The surface in question sets a binder an awkward chemical problem: greasy strand residues lie side by side with acidic ones. A binder has to cover the first with nonpolar side chains and answer the second with positive charge or hydrogen bonds, all in one small footprint. The target is NapD from Sneathiella, a chaperone that helps mature the periplasmic nitrate reductase, and the binder is an antibody Fv. Nothing here was measured in a lab: the structures are computed, and each effect is called from how a structure prediction model rates the interface.

Target, NapD: MEEEIFVSSLVAQVNAEKLSEIRTAIEAMPYAEVPLFEESGKLVILLDAPSLRDLVAITDQIQDLPDVYSVFPVYQHDEKSAHSDNSEEKLETNIQIPVVEGRI
Starting binder, heavy chain then light chain: VH: EVQLVESGPALVKPTQTLTLTCSFSGFSLSTSGMGVSWIRQPPGKALEWLALIGYSDGSDYITYSSSLKTRLTISKDTSKSQVVLTMTNMDPVDTATYYCARTFFIPFLVYLRVFLWGRGTLVTVSS VL: QPVLTQPPSASGTPGQRVTISCSGSSSISGGYGFSWYQQVPGTAPKLLIYGKGRRASGVPDRFSGSKSATSASLAISGLQSEDEADYYCAAVNSSSGITYVFGGGTKLTVL

Backbone model:
């Protein structure tokens, strides 16, 4: 049985004084993780969901959290696009993403 | 629908170079986030990841097991839907079942998931 | 010290709950998720659990997973005889580039 892949990465700016609280709230959501963050209140969020509908719902839930100022997608993979045409999506952003050690 | 099949010699002599081919269908290495990993398993022992080749964000990516890096070379032929692994200086301890597997990865998030495996091919290294 | 450490064996009787641990060294980027694979003897491994504990397609809901930054746990509730297999955790190791690592495996026996 083939596994469909629906993955998105978001960059969020939040109230830095509430960073730990907001990270905890996001980590408690289904399908969402915060692999990277800065003390300035910049978060990198990974969404790995069973459907596009779930990706949208979780994104909206994150946007609605108190003290979340902005949420901006920086990567998206949609399995339905992969089956019908070129599934590669690059989202242009001016947001600097922290370098994760171990990249090739 | 998605399939991976390993092929190569069943028997290799010590010091020889092993060449394994993964022939796959149902996905493309031109799709961002798609890759093929090689994993081996000596009889009765644990799984050991060897290498990944794939494509993400307009770039090809290759990564190897740190302990075996000097012995491994991985390459692809996108037109044939094949990935080739070469391992030099084979030794009896390298006797294992070798698997290729469809892998999803996002290099800038240090994210990698192996999710569909071939059935594997046994390679014996013996005089 | 292995990068990912699992107990070499586990056992239970039908209907019981069994937990298999996976402990990572500090070099593991566990925040990006742990995976669990099931290998029935004589077959290729298959993905059971990934990410924050999400089940792969077709995996029964009696399998569940949890994780922290450097450790993970697989739980099997309502243990059945077909669950007798080897179980491997895996994670990305980012200490010297992006590599993938498997634990040593746990042989689960159903008594």
């Amino acid at each position: 049985m083939e596994e469909e892949i629906f993955v998105s990465s978001l960059v969020a700016q939040v109230n830095a004084e509430k960073l730990s609280e907001i990270r905890t709230a996001i980590e408690a959501m289904p399908y969402a993780e915060v692999p990277l963050f800065e003390e300035s209140g910049k978060l990198v969020i990974l969404l790995d969901a069973p459907s596009l509908r779930d990706l949208v719902a979780i994104t909206d839930q994150i946007q609605d959290l108190p003290d979340v100022y902005s949420v901006f997608p920086v990567y998206q993979h949609d399995e339905k696009s992969a089956h019908s045409d070129n599934s590669e999506e690059k989202l242009e952003t001016n947001i600097q993403i922290p370098v994760v050690e171990g990249r090739i | 629908e998605v399939q991976l099949v390993e092929s190569g010699p069943a028997l290799v002599k010590p010091t020889q170079t092993l060449t394994l081919t993964c022939s796959f269908s149902g996905f493309s290495l031109s799709t961002s986030g798609m890759g093929v990993s090689w994993i081996r398993q000596p009889p009765g022992k644990a799984l050991e990841w060897l290498a990944l080749i794939g494509y993400s964000d307009g770039s090809d990516y290759i990564t190897y097991s740190s302990s075996l890096k000097t012995r491994l070379t991985i390459s692809k032929d996108t037109s044939k839907s094949q990935v080739v692994l070469t391992m030099t200086n084979m030794d009896p301890v390298d006797t294992a079942t070798y698997y290729c597997a469809r892998t999803f990865f996002i290099p800038f998030l240090v994210y990698l998931r192996v999710f569909l495996w071939g059935r594997g091919t046994l390679v014996t290294v013996s005089s | 010290q292995p990068v990912l450490t699992q107990p070499p064996s586990a056992s239970g009787t039908p209907g019981q709950r069994v937990t298999i641990s996976c402990s990572g060294s500090s070099s593991i980027s566990g925040g990006y998720g742990f995976s669990w694979y099931q290998q029935v003897p004589g077959t290729a491994p298959k993905l059971l659990i990934y990410g924050k504990g999400r089940r792969a397609s077709g995996v029964p809901d009696r399998f569940s997973g949890s994780k922290s930054a450097t450790s993970a746990s697989l739980a099997i509730s309502g243990l059945q005889s077909e669950d007798e297999a080897d179980y491997y955790c895996a994670a990305v190791n980012s200490s010297s580039g992006i590599t993938y690592v498997f634990g040593g495996g746990t042989k689960l026996t159903v008594l």

Numbering runs sequentially along each chain as shown. On the target, Ile5, Val7, Val44 and Leu46 are the greasy strand residues, while Glu3, Glu33, Asp48 and Glu79 supply negative charge. Each mutant below is built from the best design so far and compared with it.

Q: Could heavy-chain Ile106 to Val, in CDR-H3, together with light-chain Arg54 to Ile, in CDR-L2, boost binding to the target?
A: Yes, the pair likely boosts binding, and this mutant becomes the best design so far. Light-chain Arg54 forms salt bridges with target Glu3 and Asp48; Ile54 gives these up and packs on target Tyr31, Ala49 and Pro50. Heavy-chain Val106 still packs on target Tyr75, as Ile106 does. Perhaps a nonpolar side chain suits the Ala49 and Pro50 patch better than a charged one, though the whole pose also shifts.

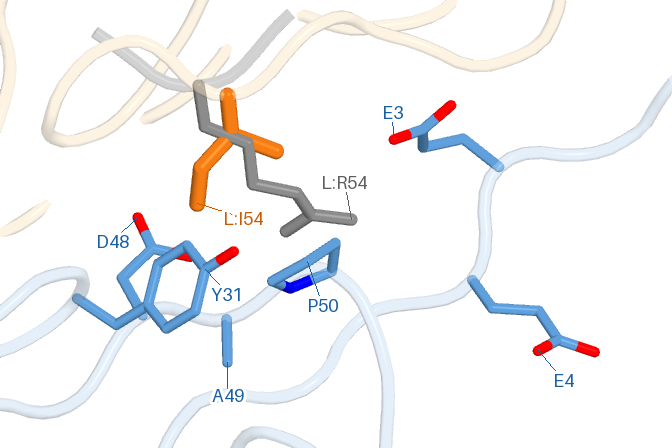
Light-chain Arg54 (gray) to Ile (orange), near target Glu3, Tyr31, Asp48, Ala49 and Pro50 (blue). These views use one predicted model apiece and draw its polar contacts as dashes; the text counts only contacts that most of the models share.

Q: Identify the impact on predicted binding strength of heavy-chain Phe108 to Pro, in CDR-H3, with light-chain Gly31 to Ser and Tyr32 to Leu, both in CDR-L1.
A: Predicted binding strength decreases, so the mutant is set aside. Phe108 packs on target Tyr75 and Ile97, and Pro108 reaches nothing lasting. Light-chain Tyr32 hydrogen-bonds with target Pro35 and Arg103; Leu32 packs on Glu33, Leu46 and Asp48 instead. Leucine has no hydroxyl, which may explain part of the loss, but three substitutions share it.

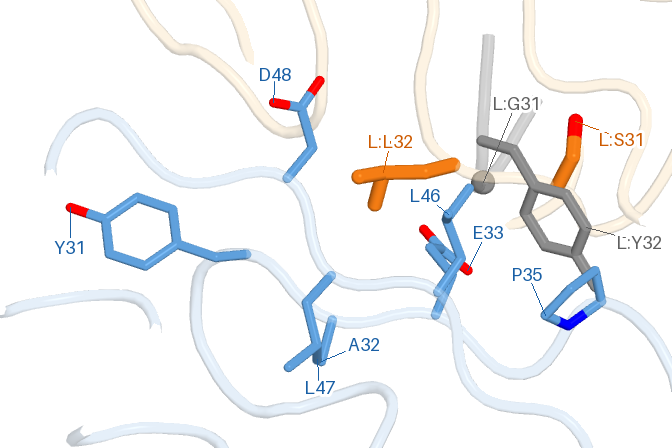
Light-chain Tyr32 to Leu and Gly31 to Ser, the old binder laid onto the new pose, near target Glu33, Pro35, Leu46 and Asp48.

Q: If heavy-chain Phe104 to Asn and Arg113 to Val, both in CDR-H3, were adopted with light-chain Gly51 to Tyr, in CDR-L2, would they be worth keeping for binding?
A: No, binding is predicted to decline sharply, and the best design so far stands. Phe104 packs on target Ile5, Val7, Tyr75 and His77, while Arg113 forms a salt bridge with Asp48. The mutant's placement is too uncertain for its new contacts to be read. Still, Asn is polar where the surface is greasy, and Val carries no charge to offer Asp48.

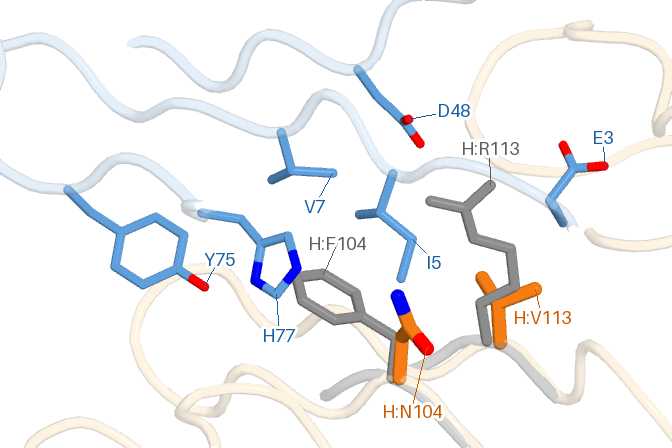
Heavy-chain Phe104 to Asn and Arg113 to Val, laid onto the earlier pose, near target Ile5, Val7, Asp48, Tyr75 and His77.

Q: Characterise the binding outcome of heavy-chain Phe104 to Met and Arg113 to Tyr, combined with light-chain Gly31 to Tyr.
A: Severely impaired binding, by prediction; the mutant is dropped. Again the model cannot settle where the binder sits. Met104 is nonpolar but lacks Phe's aromatic ring, and Tyr113 lacks the positive charge that pairs with target Asp48. Either change could be costly, and the trial does not separate them from each other or from light-chain Tyr31.

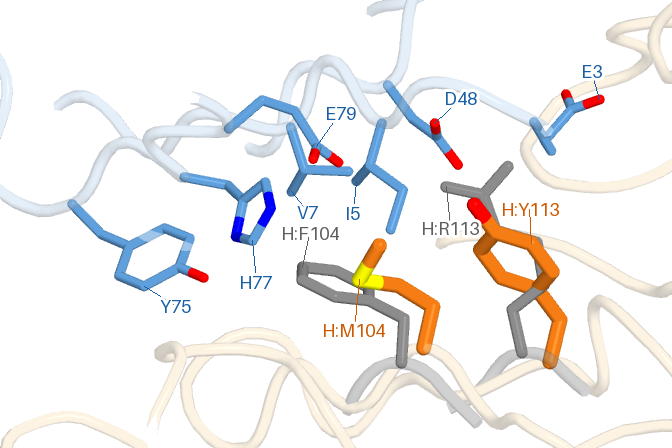
Heavy-chain Phe104 to Met and Arg113 to Tyr, laid onto the earlier pose, near target Ile5, Val7, Asp48, Tyr75 and His77.

Q: How's binding affected by heavy-chain Gly26 to Ala, in CDR-H1, and Phe115 to Asn, in CDR-H3?
A: Negatively, the model predicts, so the best design so far is unchanged. Phe115 packs on target Glu3 and Ile5, whereas Asn115 only grazes Ile5. Gly26 has little contact to lose. The likeliest reason is that a small polar side chain covers this spot poorly, even though light-chain Tyr50 now packs on Glu3.

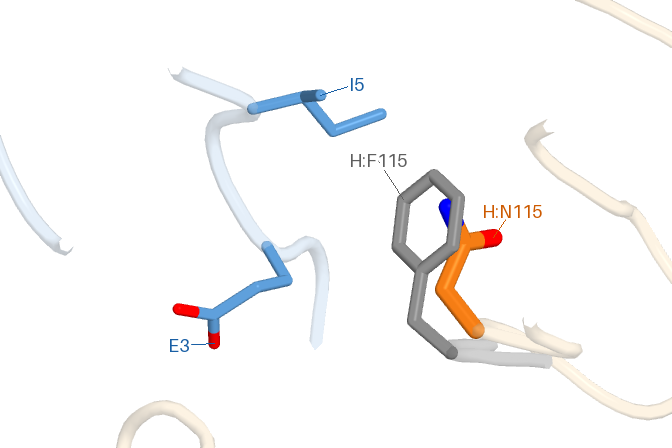
Heavy-chain Phe115 to Asn, near target Glu3 and Ile5.

Q: Could light-chain Tyr50 to Arg, in the framework, and Lys52 to Arg, in CDR-L2, strengthen binding?
A: No, they likely reduce it greatly, and neither is kept. On paper the contacts look richer: Arg50 forms salt bridges with target Glu3 and Asp48, and Arg52 forms one with Glu27. But heavy-chain Arg113 loses its own salt bridge with Asp48. Perhaps the added positive charge competes for the same acid.

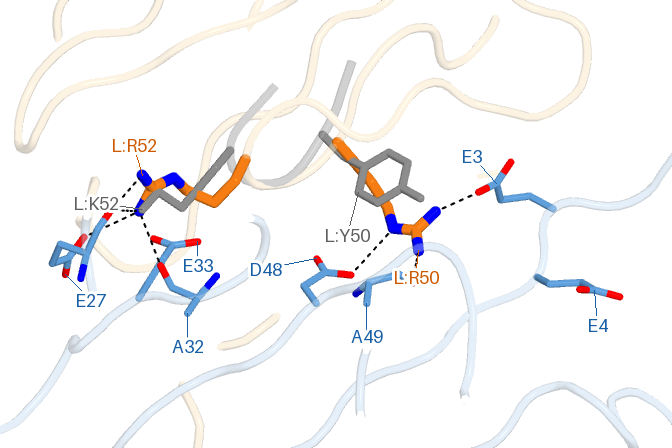
Light-chain Tyr50 to Arg and Lys52 to Arg, near target Glu3, Glu27, Glu33, Asp48 and Ala49.

Q: Identify the impact on predicted binding strength of heavy-chain Phe104 to Trp and Tyr111 to Trp, both in CDR-H3.
A: Predicted binding strength falls steeply, and the mutant is discarded. Trp104 keeps target Ile5 and His77 but loses Val7 and Tyr75. Trp111 still packs on Leu46 and gains Val7, yet loses both the packing and the hydrogen bond that Tyr111 has with Asp48. Larger aromatic rings may simply not fit the space that Phe and Tyr fill.

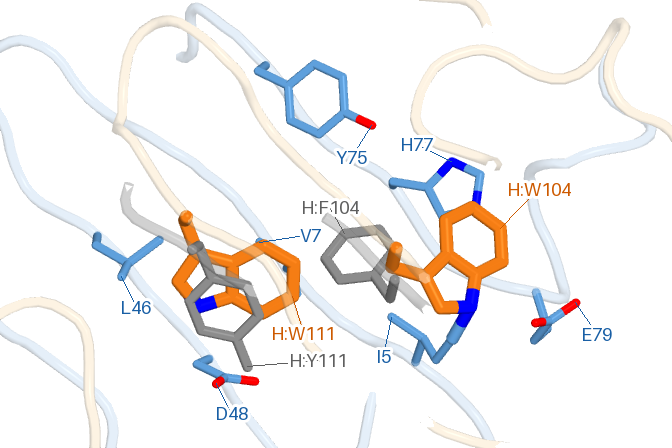
Heavy-chain Phe104 to Trp and Tyr111 to Trp, near target Ile5, Val7, Leu46, Asp48, Tyr75 and His77.

Q: If heavy-chain Thr31 to Met, in CDR-H1, and light-chain Ser26 to Leu, in CDR-L1, were adopted, would they be worth keeping for binding?
A: Not especially; binding is expected to barely change, and the best design so far stays. Both original residues make only glancing contact, Thr31 around target His77 and Ser26 at Ile104, and the replacements make none that last. With so little at stake at either position, a flat result is unsurprising.

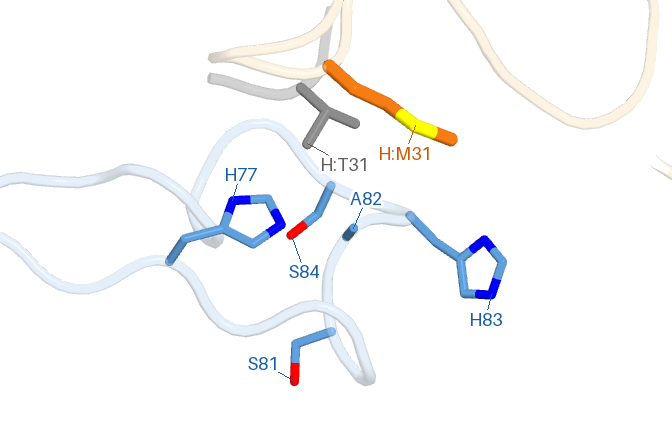
Heavy-chain Thr31 to Met, near target His77, Ser81 and Ala82.

Q: Characterise the binding outcome of light-chain Gly51 to Lys and Lys52 to Trp, neighbours in CDR-L2.
A: Badly impaired binding, as modelled, so the pair is rejected. The Lys52 side chain hydrogen-bonds to the target backbone at Glu27, Met29 and Ala32, and packs on Tyr31 and Glu33. The mutant has no dependable pose, so its contacts stay unknown. Trp has no positive charge and cannot replace that set of bonds, a plausible reason for the drop.

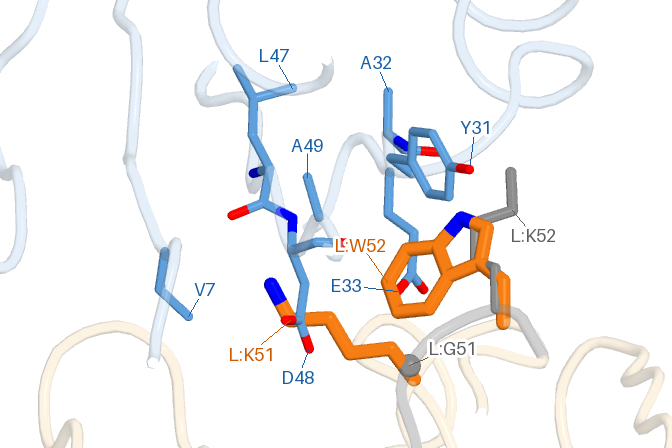
Light-chain Gly51 to Lys and Lys52 to Trp, laid onto the earlier pose, near target Tyr31, Ala32, Glu33 and Asp48.

Q: How's binding affected by heavy-chain Phe105 to Arg and Val110 to Gly, both in CDR-H3?
A: Positively, by prediction, and this mutant becomes the best design so far. Neither original residue has a lasting target contact. Arg105 forms a salt bridge with target Glu101, a natural match of opposite charges, while Gly110 still touches nothing. The pose shifts too: heavy-chain Pro107 now packs on Tyr75, and Leu109 trades Ser9 for Val44. The gain belongs to the pair.

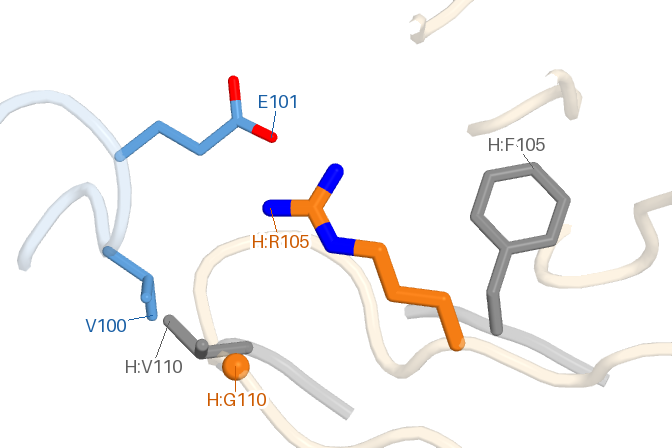
Heavy-chain Phe105 to Arg and Val110 to Gly, near target Val100 and Glu101.

Q: Could light-chain Gly31 to Tyr, in CDR-L1, and Ala56 to Pro, in CDR-L2, improve binding?
A: No, binding likely stays level, so neither is carried forward. Tyr31 packs on target Glu33 and Pro35, which Gly31 only brushes. Against that, the backbone hydrogen bond from light-chain Ser57 to Glu3 disappears, close to the new Pro56. One change may offset the other.

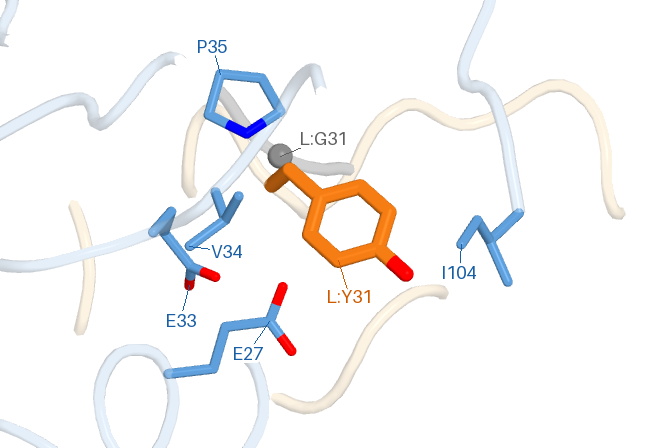
Light-chain Gly31 to Tyr, near target Glu33, Pro35 and Ile104.

Q: Identify the impact on predicted binding strength of heavy-chain Arg105 to Leu and Phe108 to Ile, both in CDR-H3.
A: Predicted binding strength decreases, and the best design so far holds. Leu105 has no charge, so the salt bridge with target Glu101 goes. Ile108 packs on Ile97, but packing by heavy-chain Phe104 and Pro107 on Tyr75, and by Leu109 on Val44, is lost. The missing charge pair is one likely cause, not a proven one.

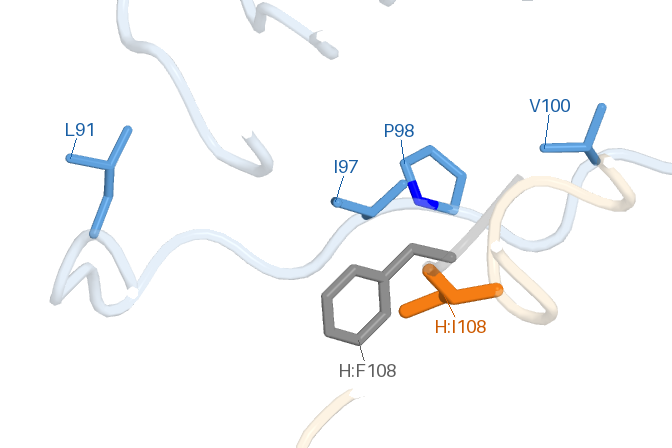
Heavy-chain Phe108 to Ile, near target Ile97, Pro98 and Val100.

Q: If heavy-chain Leu109 to Asn, in CDR-H3, and light-chain Tyr32 to Ile, in CDR-L1, were adopted, would they be worth keeping for binding?
A: No, binding is predicted to decline strongly with them, and they are left out. Leu109 packs on target Val44; Asn109 hydrogen-bonds to Ser9 and packs on Pro35 instead. Light-chain Ile32 keeps its packing on Pro35. Putting a polar side chain where a greasy one met Val44 may hurt, but the contacts do not fully explain so large a fall.

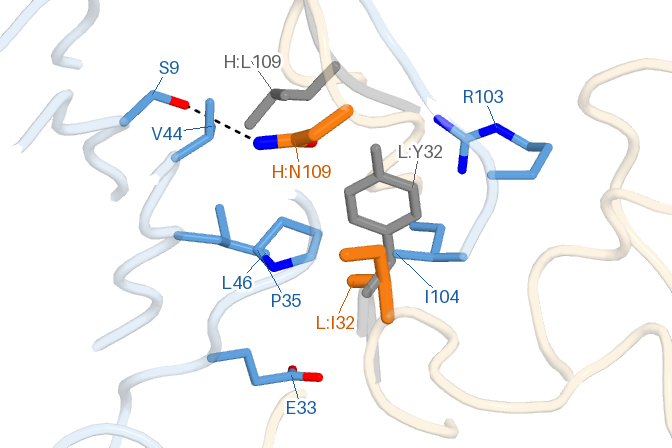
Heavy-chain Leu109 to Asn and light-chain Tyr32 to Ile, near target Ser9, Pro35, Val44 and Leu46.

Q: Characterise the binding outcome of heavy-chain Gly110 to Asp, in CDR-H3, with light-chain Ile54 to Arg, in CDR-L2.
A: Heavily impaired binding, the model suggests, so the mutant is not kept. Arg54 regains a salt bridge with target Asp48 and still packs on Tyr31, Ala49 and Pro50, yet the prediction worsens. Asp110 touches nothing, though it adds negative charge opposite an acidic target. The pose shifts, and the two effects cannot be separated.

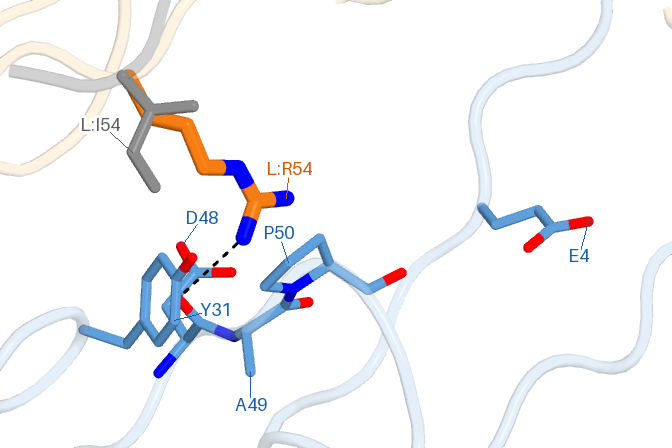
Light-chain Ile54 to Arg, near target Tyr31, Asp48, Ala49 and Pro50.

Q: How's binding affected by heavy-chain Phe115 to Val, in CDR-H3, with light-chain Ser29 to Ala and Gly31 to Tyr, both in CDR-L1?
A: Positively, according to the model, and the mutant becomes the best design so far. Val115 keeps the packing on target Glu3 but gives up Ile5. Light-chain Tyr31 packs on Glu33, Pro35 and Arg103, and its side chain hydrogen-bonds to the backbone of Arg103. Ala29, like Ser29, has no lasting contact. Tyr31's added contacts are the most visible gain, but the credit stays shared.

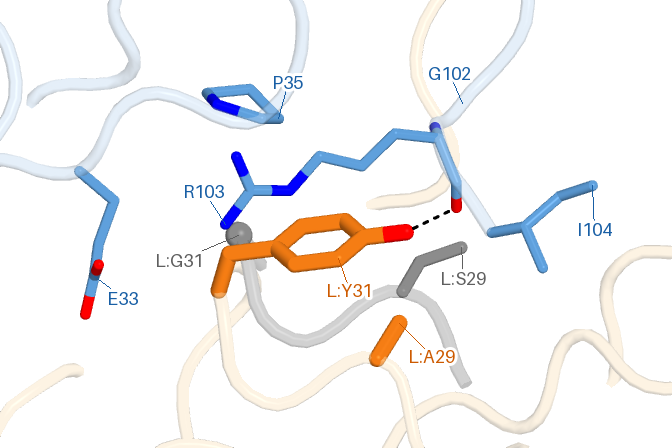
Light-chain Gly31 to Tyr and Ser29 to Ala, near target Glu33, Pro35, Gly102 and Arg103.

That last mutant is the overall best, predicted to bind far better than the starting design.

Final binder, heavy chain then light chain: VH: EVQLVESGPALVKPTQTLTLTCSFSGFSLSTSGMGVSWIRQPPGKALEWLALIGYSDGSDYITYSSSLKTRLTISKDTSKSQVVLTMTNMDPVDTATYYCARTFRVPFLGYLRVVLWGRGTLVTVSS VL: QPVLTQPPSASGTPGQRVTISCSGSSSIAGYYGFSWYQQVPGTAPKLLIYGKGIRASGVPDRFSGSKSATSASLAISGLQSEDEADYYCAAVNSSSGITYVFGGGTKLTVL

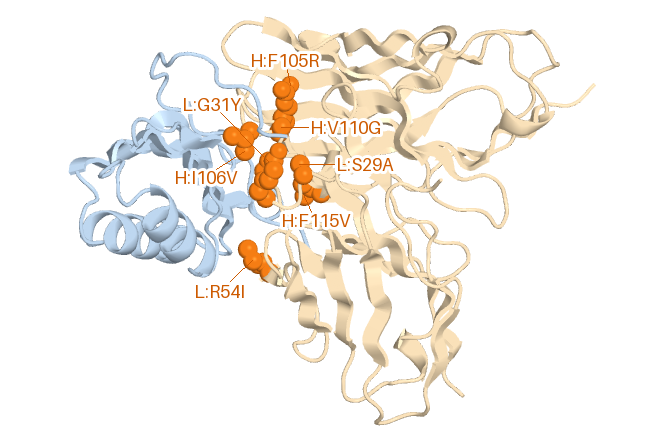
The whole final complex, with the target in pale blue, the binder in pale orange and the side chains changed from the start as orange spheres.

What does this target want from a binder? The predictions favor Phe at heavy-chain 104, against target Ile5, Val7, Tyr75 and His77; Asn, Met and Trp all come out far worse there, though always alongside other substitutions. They favor Arg at heavy-chain 113 and Tyr at 111, both facing Asp48, and a greasy Leu at 109 against Val44. On the light chain they favor Lys at 52, holding the target's backbone around Glu27 to Ala32, and Tyr at 50. At light-chain 54, Ile beats Arg in both comparisons, so a nonpolar side chain looks better beside Ala49 and Pro50, even with acids nearby. At heavy-chain 115, Val appears in a gain and Asn in a loss. Tyr at light-chain 31 is promising but unproven, as is Arg at heavy-chain 105, whose salt bridge is absent from the final predicted interface. What to avoid, on this evidence, is polar or oversized side chains at the greasy contacts, loss of the positive charge facing Asp48, and extra Arg crowding that same acid: a new salt bridge does not by itself promise better predicted binding.